Q: What surface does the binder cover? The target is a Nif11-like leader peptide family natural product precursor from Candidatus Thiosymbion oneisti.

Target sequence: MSVKNALQFIVQLRADEELSKQLVFSDGVPELESLVRLGDKIGLSFTVEELRVAHKHDWGMRYISCSRSTPTSGS

Starting minibinder, 86 residues: SENRLNLELLGAFQGAQDHIPRLVRLAEEASSSRDGRILHRFFREMRRMKRDPSVSEREMARRFISFFKRNPHAFPAFLRLARQLQ

Modelled complex:
């Protein structure tokens, strides 16, 4: 449903090792559909595209700048 | 765990893919070190792949993840470059 849900999911994956063990990978690359399914299972609905946006935001916050803000968008 | 590593590297790929030209320049400036030179070569390859319509984003992600798994010593060097992307 939202980028916020995808962000929260990423944060929970980082904090919860048992949750991260349920991920499915193909050739070492996480299957994005499996991430969406797992998120939905724990009450955090988002799309593949929202997950991509959330990953970019999470990584930028953690590694590039603590004060960097997410771009505001009309969509 | 291995899942956490793969997810971390995917996130790093997602964060880096919009900044590849800058990462090429930054790695070139750091190329007096072995890690800087390895990163420079790799990010030039990533730049070529991004311009190539036959190379998918998934294939680029696979190569990014594989590269840092084979060269774990280069990941801290990459992070130092990434902090300069502000």
């Amino acid at each position: 449903m939202s980028v916020k849900n995808a962000l929260q999911f990423i944060v929970q994956l980082r904090a919860d090792e048992e949750l991260s063990k349920q991920l499915v990978f193909s050739d070492g690359v996480p299957e994005l559909e499996s991430l969406v399914r797992l998120g939905d299972k724990i009450g955090l609905s988002f799309t593949v595209e929202e997950l991509r946006v959330a990953h970019k935001h999470d990584w930028g916050m953690r590694y590039i700048s603590c004060s960097r803000s997410t771009p505001t968008s009309g969509s | 765990s291995e899942n956490r590593l793969n997810l971390e590297l995917l996130g790093a790929f997602q964060g880096a893919q919009d900044h590849i030209p800058r990462l090429v320049r930054l790695a070139e400036e750091a190329s007096s070190s072995r890690d800087g030179r390895i990163l420079h070569r790799f990010f030039r390859e990533m730049r070529r792949m991004k311009r190539d319509p036959s190379v998918s984003e998934r294939e680029m992600a696979r190569r990014f993840i594989s590269f840092f798994k084979r060269n774990p010593h280069a990941f801290p060097a990459f992070l130092r470059l990434a902090r300069q992307l502000q």

A: It covers a target loop carrying F25, V29 and P30, and a helical face bearing basic R52, K56 and R62 and aromatic H55, W59 and Y63. All structures and binding outcomes here are computed, and none is measured.

Q: What does the binder substitution R to D at position 83, in helix 4, do?

A: Binding is predicted to stay about the same. The arginine only grazes target Y63 and I64, while aspartate hydrogen-bonds to target S67 without evident benefit. The starting sequence remains the working design.

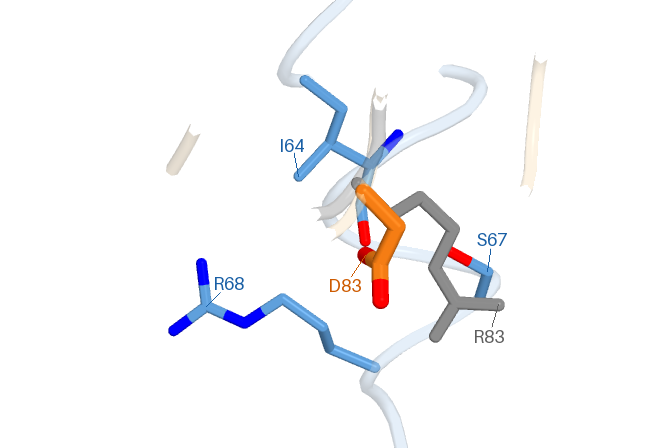
R to D at position 83 near target I64, S67 and R68, with the old binder overlaid on the new pose, old side chain gray, new orange and target residues blue. Each close-up shows one of several predicted models, with close polar atoms joined by dashes; the discussion ignores those that don't recur across predictions.

Q: And A to V at position 82, in the same helix?

A: No real change in binding is predicted, so alanine stays. Both small hydrophobic residues rest against target W59.

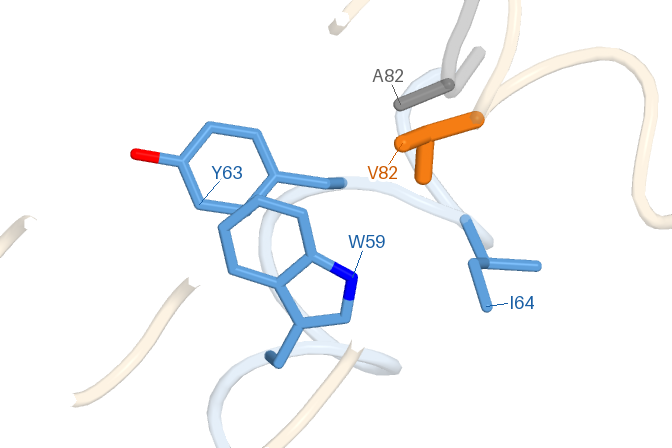
A to V at position 82, with target W59, Y63 and I64.

Q: What about L to F at position 10 with R to S at position 22, both in helix 1?

A: This mutant is predicted to bind far better and becomes the working design. Leucine touches target P30 and H55; phenylalanine also reaches V29 and L32. Position 22 has no stable contact either way, so the ring filling a hydrophobic patch is the likelier cause, though it is not isolated.

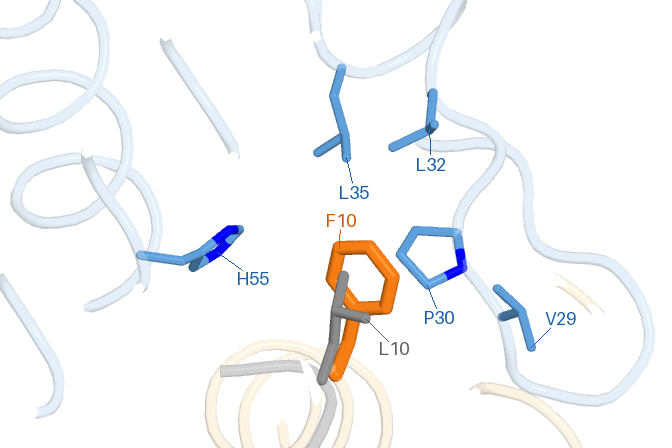
L to F at position 10, with target V29, P30, L32, L35 and H55.

Q: Suppose E to D at position 8 accompanies F to L at position 10?

A: The pair is predicted to weaken binding and is dropped. Leucine gives up target V29 and L32, consistent with the ring mattering. Either acid at position 8 only brushes the target here, but the shorter aspartate may share the cost.

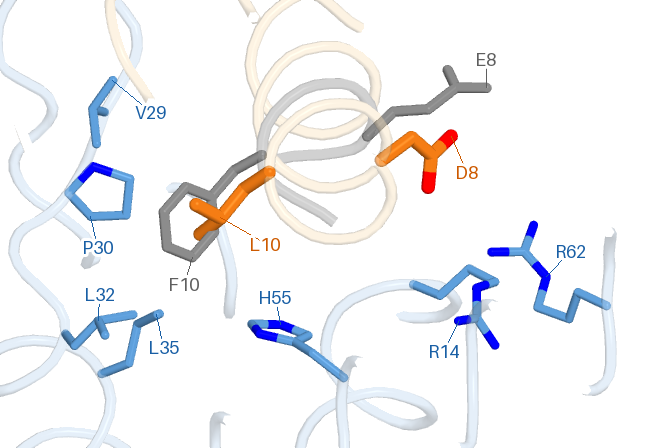
F to L at position 10 and E to D at position 8, with target R14, P30, L32, H55 and R62.

Q: In helix 3, what about E to F at position 57 and A to L at position 61?

A: Predicted binding is essentially unchanged, and neither is kept. Position 57 trades a salt bridge with target R52 for a glancing contact with L32, while position 61 still leans on target V29. Binder E8 gains a salt bridge with target R62, perhaps compensating.

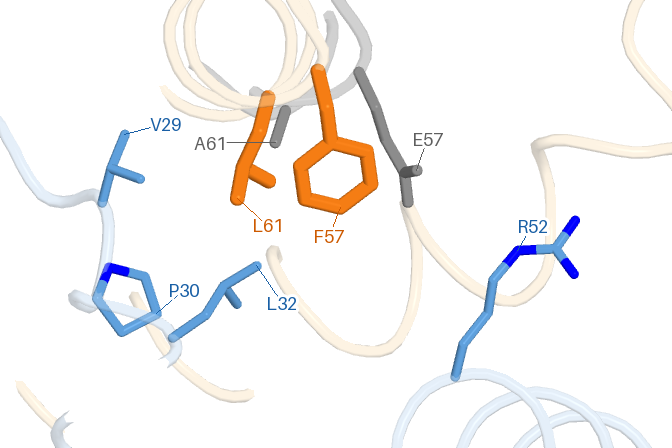
A to L at position 61 and E to F at position 57, with target V29, P30, L32 and R52.

Q: How about I to R at position 65 with K to V at position 69?

A: This mutant is predicted to bind about equally and is set aside. Contact at position 65 shifts from target V29 to G28, and neither residue at 69 engages the target consistently.

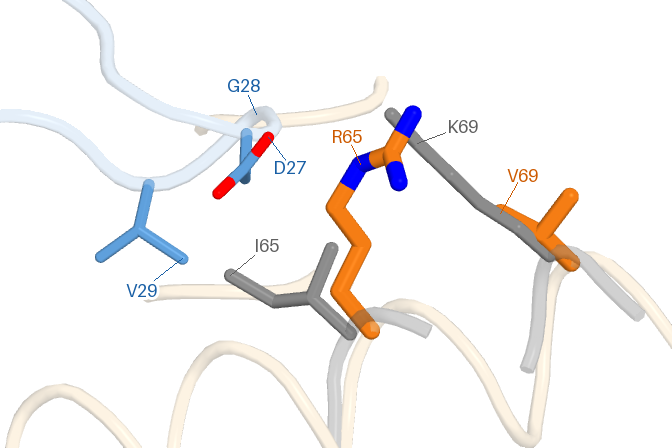
I to R at position 65 and K to V at position 69, with target D27, G28 and V29.

Q: What does G to Q at position 15, in helix 1, do?

A: It is predicted to improve binding and joins the working design. Glycine hardly reaches target K56 and W59, whereas glutamine lies against both. Binder L7 and E8 gain backbone hydrogen bonds with target H55 and W59, suggesting a better-seated helix.

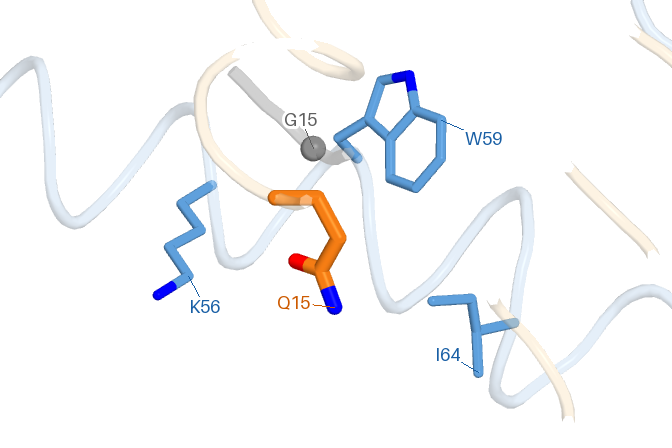
G to Q at position 15, with target K56, W59 and I64.

Q: And D to E at position 18 with L to V at position 79?

A: Together they are predicted to impair binding severely, so both are discarded. Position 18 keeps its salt bridge with target K56, and position 79 still touches target W59 and Y63. Binder Q14 loses its hydrogen bond to target H55, but the contacts do not clearly explain so large a drop.

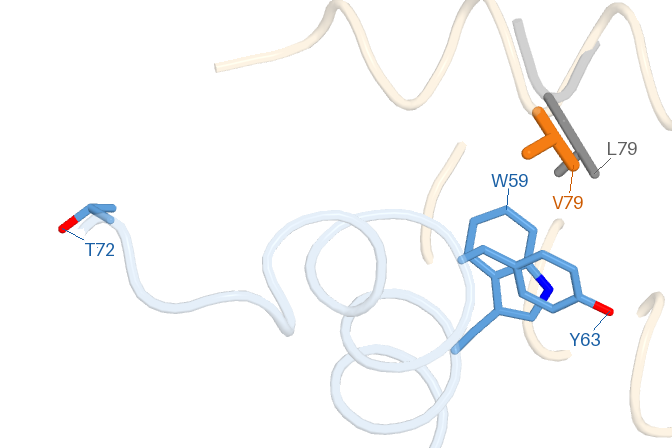
L to V at position 79, with target W59, Y63 and T72.

Q: What happens with A to N at position 12?

A: The mutant is predicted to bind worse, and alanine stays. Asparagine keeps the contact with target W59 and adds a hydrogen bond to it, but binder L7 and E8 lose their backbone hydrogen bonds. The larger polar group may nudge the helix out of place.

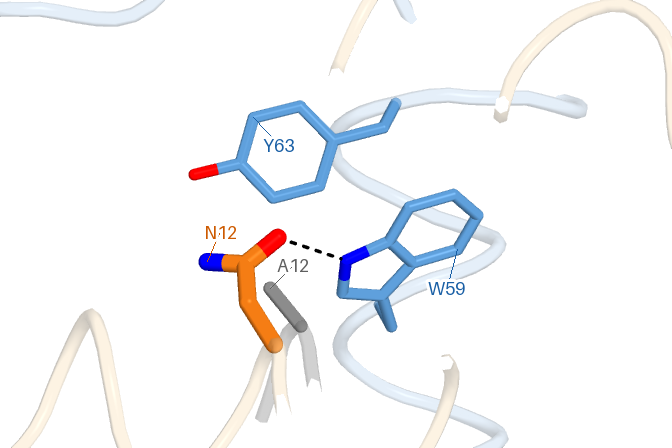
A to N at position 12, with target W59 and Y63.

Q: And Q to Y at position 14?

A: Tyrosine is predicted to weaken binding greatly and is not adopted. It replaces glutamine's hydrogen bond to target H55 with packing against R52 and H55. The same two backbone bonds vanish, so the ring may be too bulky.

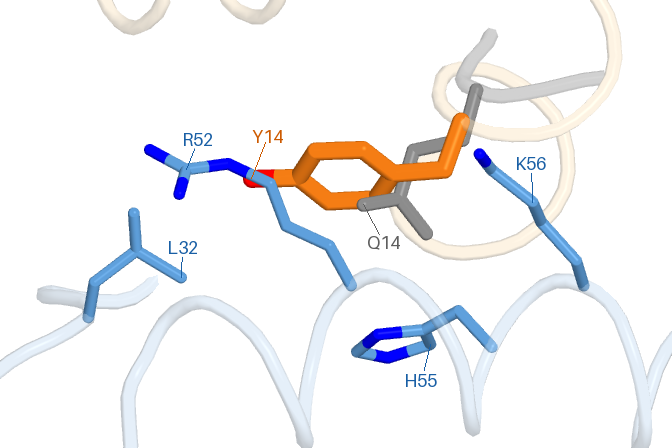
Q to Y at position 14, with target L32, R52, H55 and K56.

Q: What of L to A at position 7 with D to Y at position 18?

A: This mutant is predicted to bind far worse and is dropped. Alanine loses leucine's packing against target F25 and P30, and tyrosine forfeits the salt bridge with target K56. Either loss could be responsible.

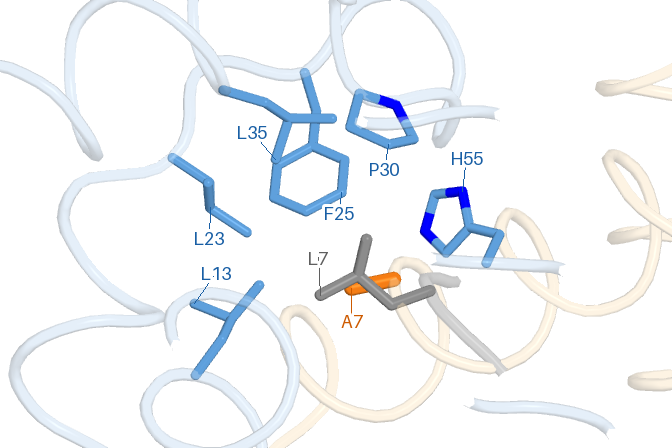
L to A at position 7, with target L13, L23, F25, P30 and H55.

Q: How do Q to L at position 14 and Q to E at position 17 fare?

A: They are predicted to strengthen binding, and both enter the working design. Leucine swaps the hydrogen bond to target H55 for packing against R52, H55 and K56, whose long basic side chains offer nonpolar stems. Position 17, previously unengaged, forms a salt bridge with target R52. The credit cannot be divided.

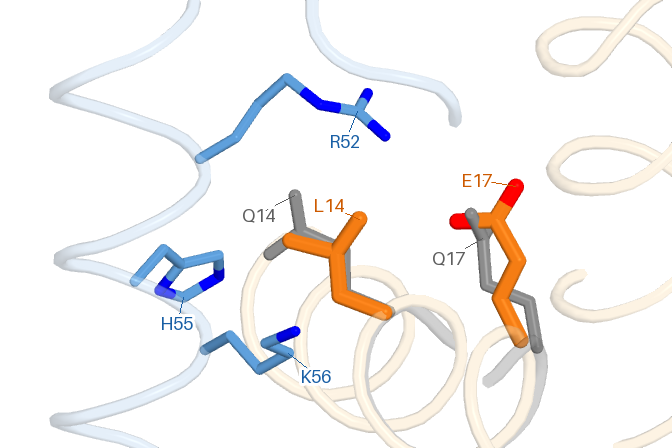
Q to L at position 14 and Q to E at position 17, with target R52, H55 and K56.

Q: What about R to H at position 58 with R to F at position 83?

A: The pair is predicted to impair binding sharply and is not kept. Histidine still touches target V29 but loses arginine's salt bridge with E31 and hydrogen bonds to the loop backbone. Phenylalanine packs against target Y63 instead of hydrogen-bonding to its backbone. Both losses may contribute.

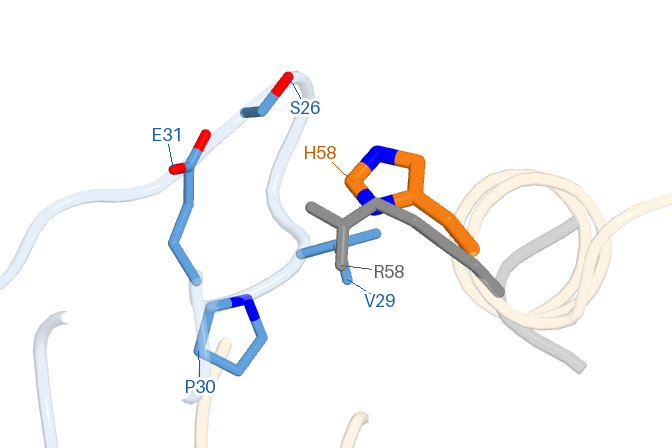
R to H at position 58, with target S26, V29, P30 and E31.

Q: And F to W at position 78, in helix 4?

A: Tryptophan is predicted to bind worse, so phenylalanine stays. Both rings sit against target W59, and the contacts reveal no cause.

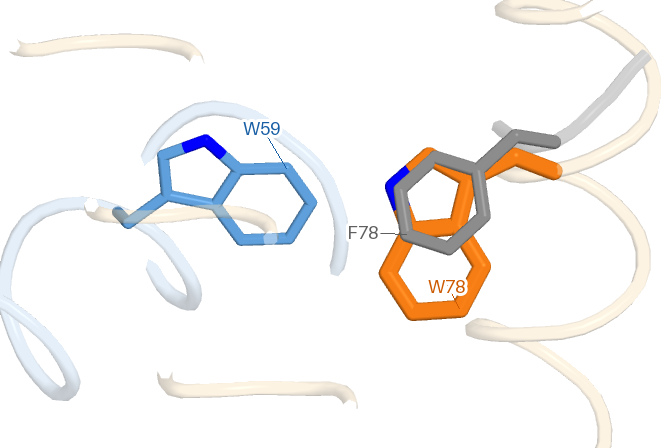
F to W at position 78, with target W59.

Q: What follows from E to R at position 8 with I to N at position 65?

A: The mutant is predicted to bind much worse and is discarded. Position 8 goes from a salt bridge with target R62 to a like charge beside it, plausibly causing repulsion. Asparagine loses contact with target V29 while hydrogen-bonding to the G28 backbone, and may also matter.

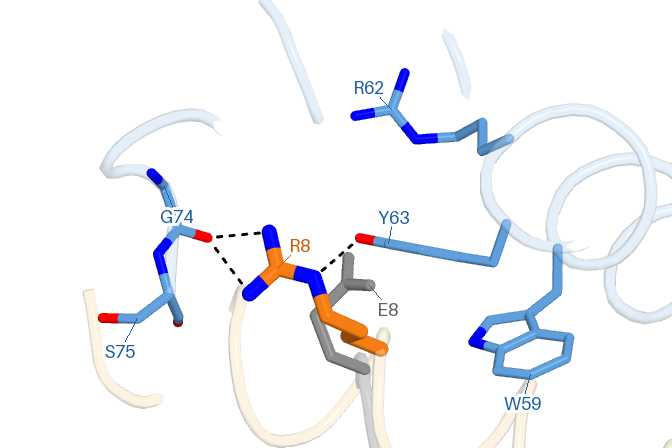
E to R at position 8, with target W59, R62 and Y63.

Q: What if N to F at position 6 is combined with F to W at position 78?

A: They are predicted to weaken binding greatly, and neither is kept. Position 6 still touches target F25 and G28, and position 78 target W59. The drop exceeds that for tryptophan alone, suggesting that phenylalanine adds a cost the contacts leave unexplained.

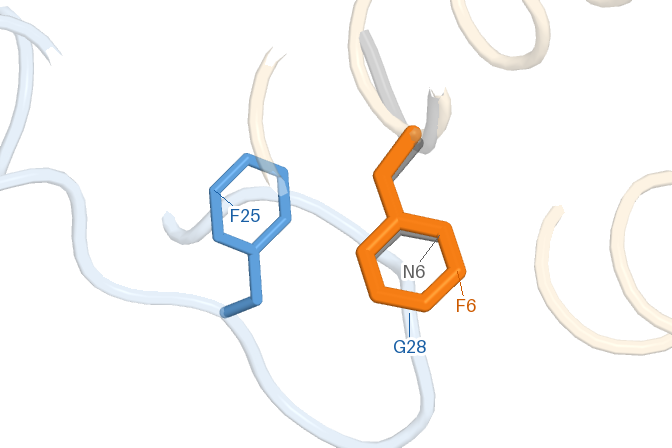
N to F at position 6, with target F25 and G28.

Q: How about L to I at position 14?

A: Isoleucine is predicted to impair binding heavily, so leucine remains. Both contact target R52, H55 and K56, but binder L7, E8 and G11 lose their backbone hydrogen bonds. Branching close to the backbone may disturb the helix's fit.

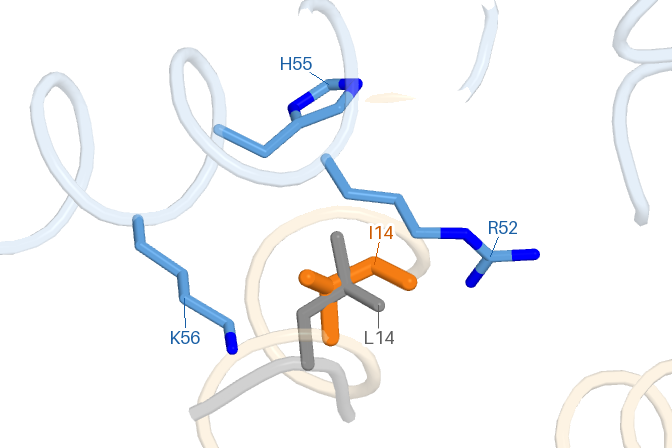
L to I at position 14, with target R52, H55 and K56.

Q: And Q to G at position 15 with Q to E at position 86, the binder's C-terminus?

A: This mutant is predicted to bind far worse and is dropped. Glycine surrenders the packing against target K56 and W59 and a hydrogen bond to the K56 backbone, echoing the earlier comparison at this position. Glutamate loses contact with target I64 and may add to the damage.

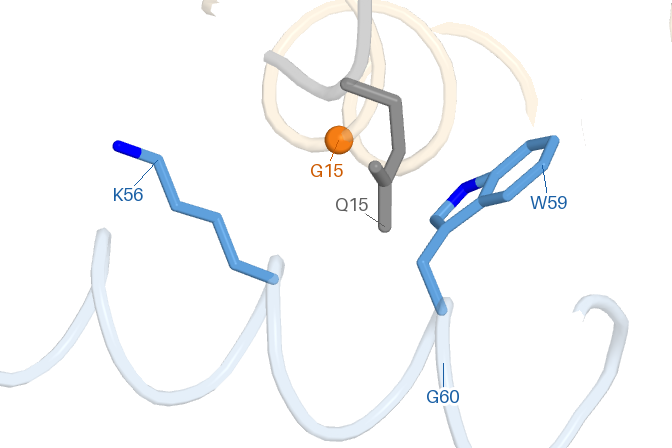
Q to G at position 15, with target K56, W59 and G60.

Q: Which design is best overall?

A: The working design, carrying binder F10, L14, Q15, E17 and S22, is predicted to bind far better than the start, with a confidently modelled interface.

Final sequence: SENRLNLELFGAFLQAEDHIPSLVRLAEEASSSRDGRILHRFFREMRRMKRDPSVSEREMARRFISFFKRNPHAFPAFLRLARQLQ

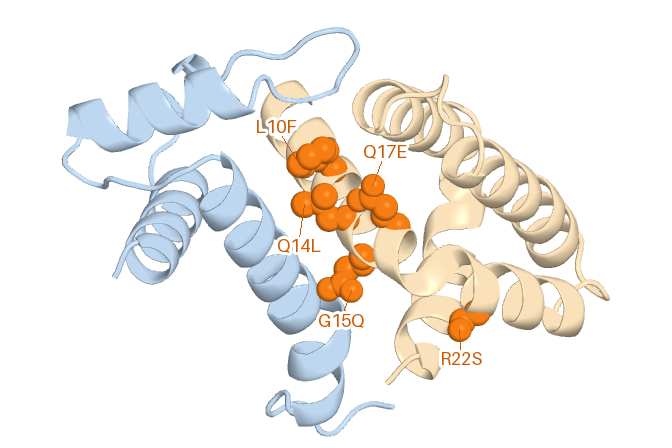
The final complex, target pale blue and binder pale orange, with side chains that differ from the start as orange spheres.

Q: What does this target want from a binder?

A: The predictions favor a closely seated helix 1, with L7 and aromatic F10 against the target's hydrophobic loop, small A12 beside target W59, leucine at 14 and glutamine at 15. Binder acids E8, E17 and D18 meet target R62, R52 and K56, while binder R58 pairs with target E31, and binder F78 and L79 cover target W59. Several of these preferences rest on paired substitutions.

The predictions disfavor asparagine at 12, tyrosine or isoleucine at 14, glycine at 15 and tryptophan at 78. Less certainly, they argue against phenylalanine at 6, alanine at 7, a positive charge at 8 and removing the charges at 18 or 58.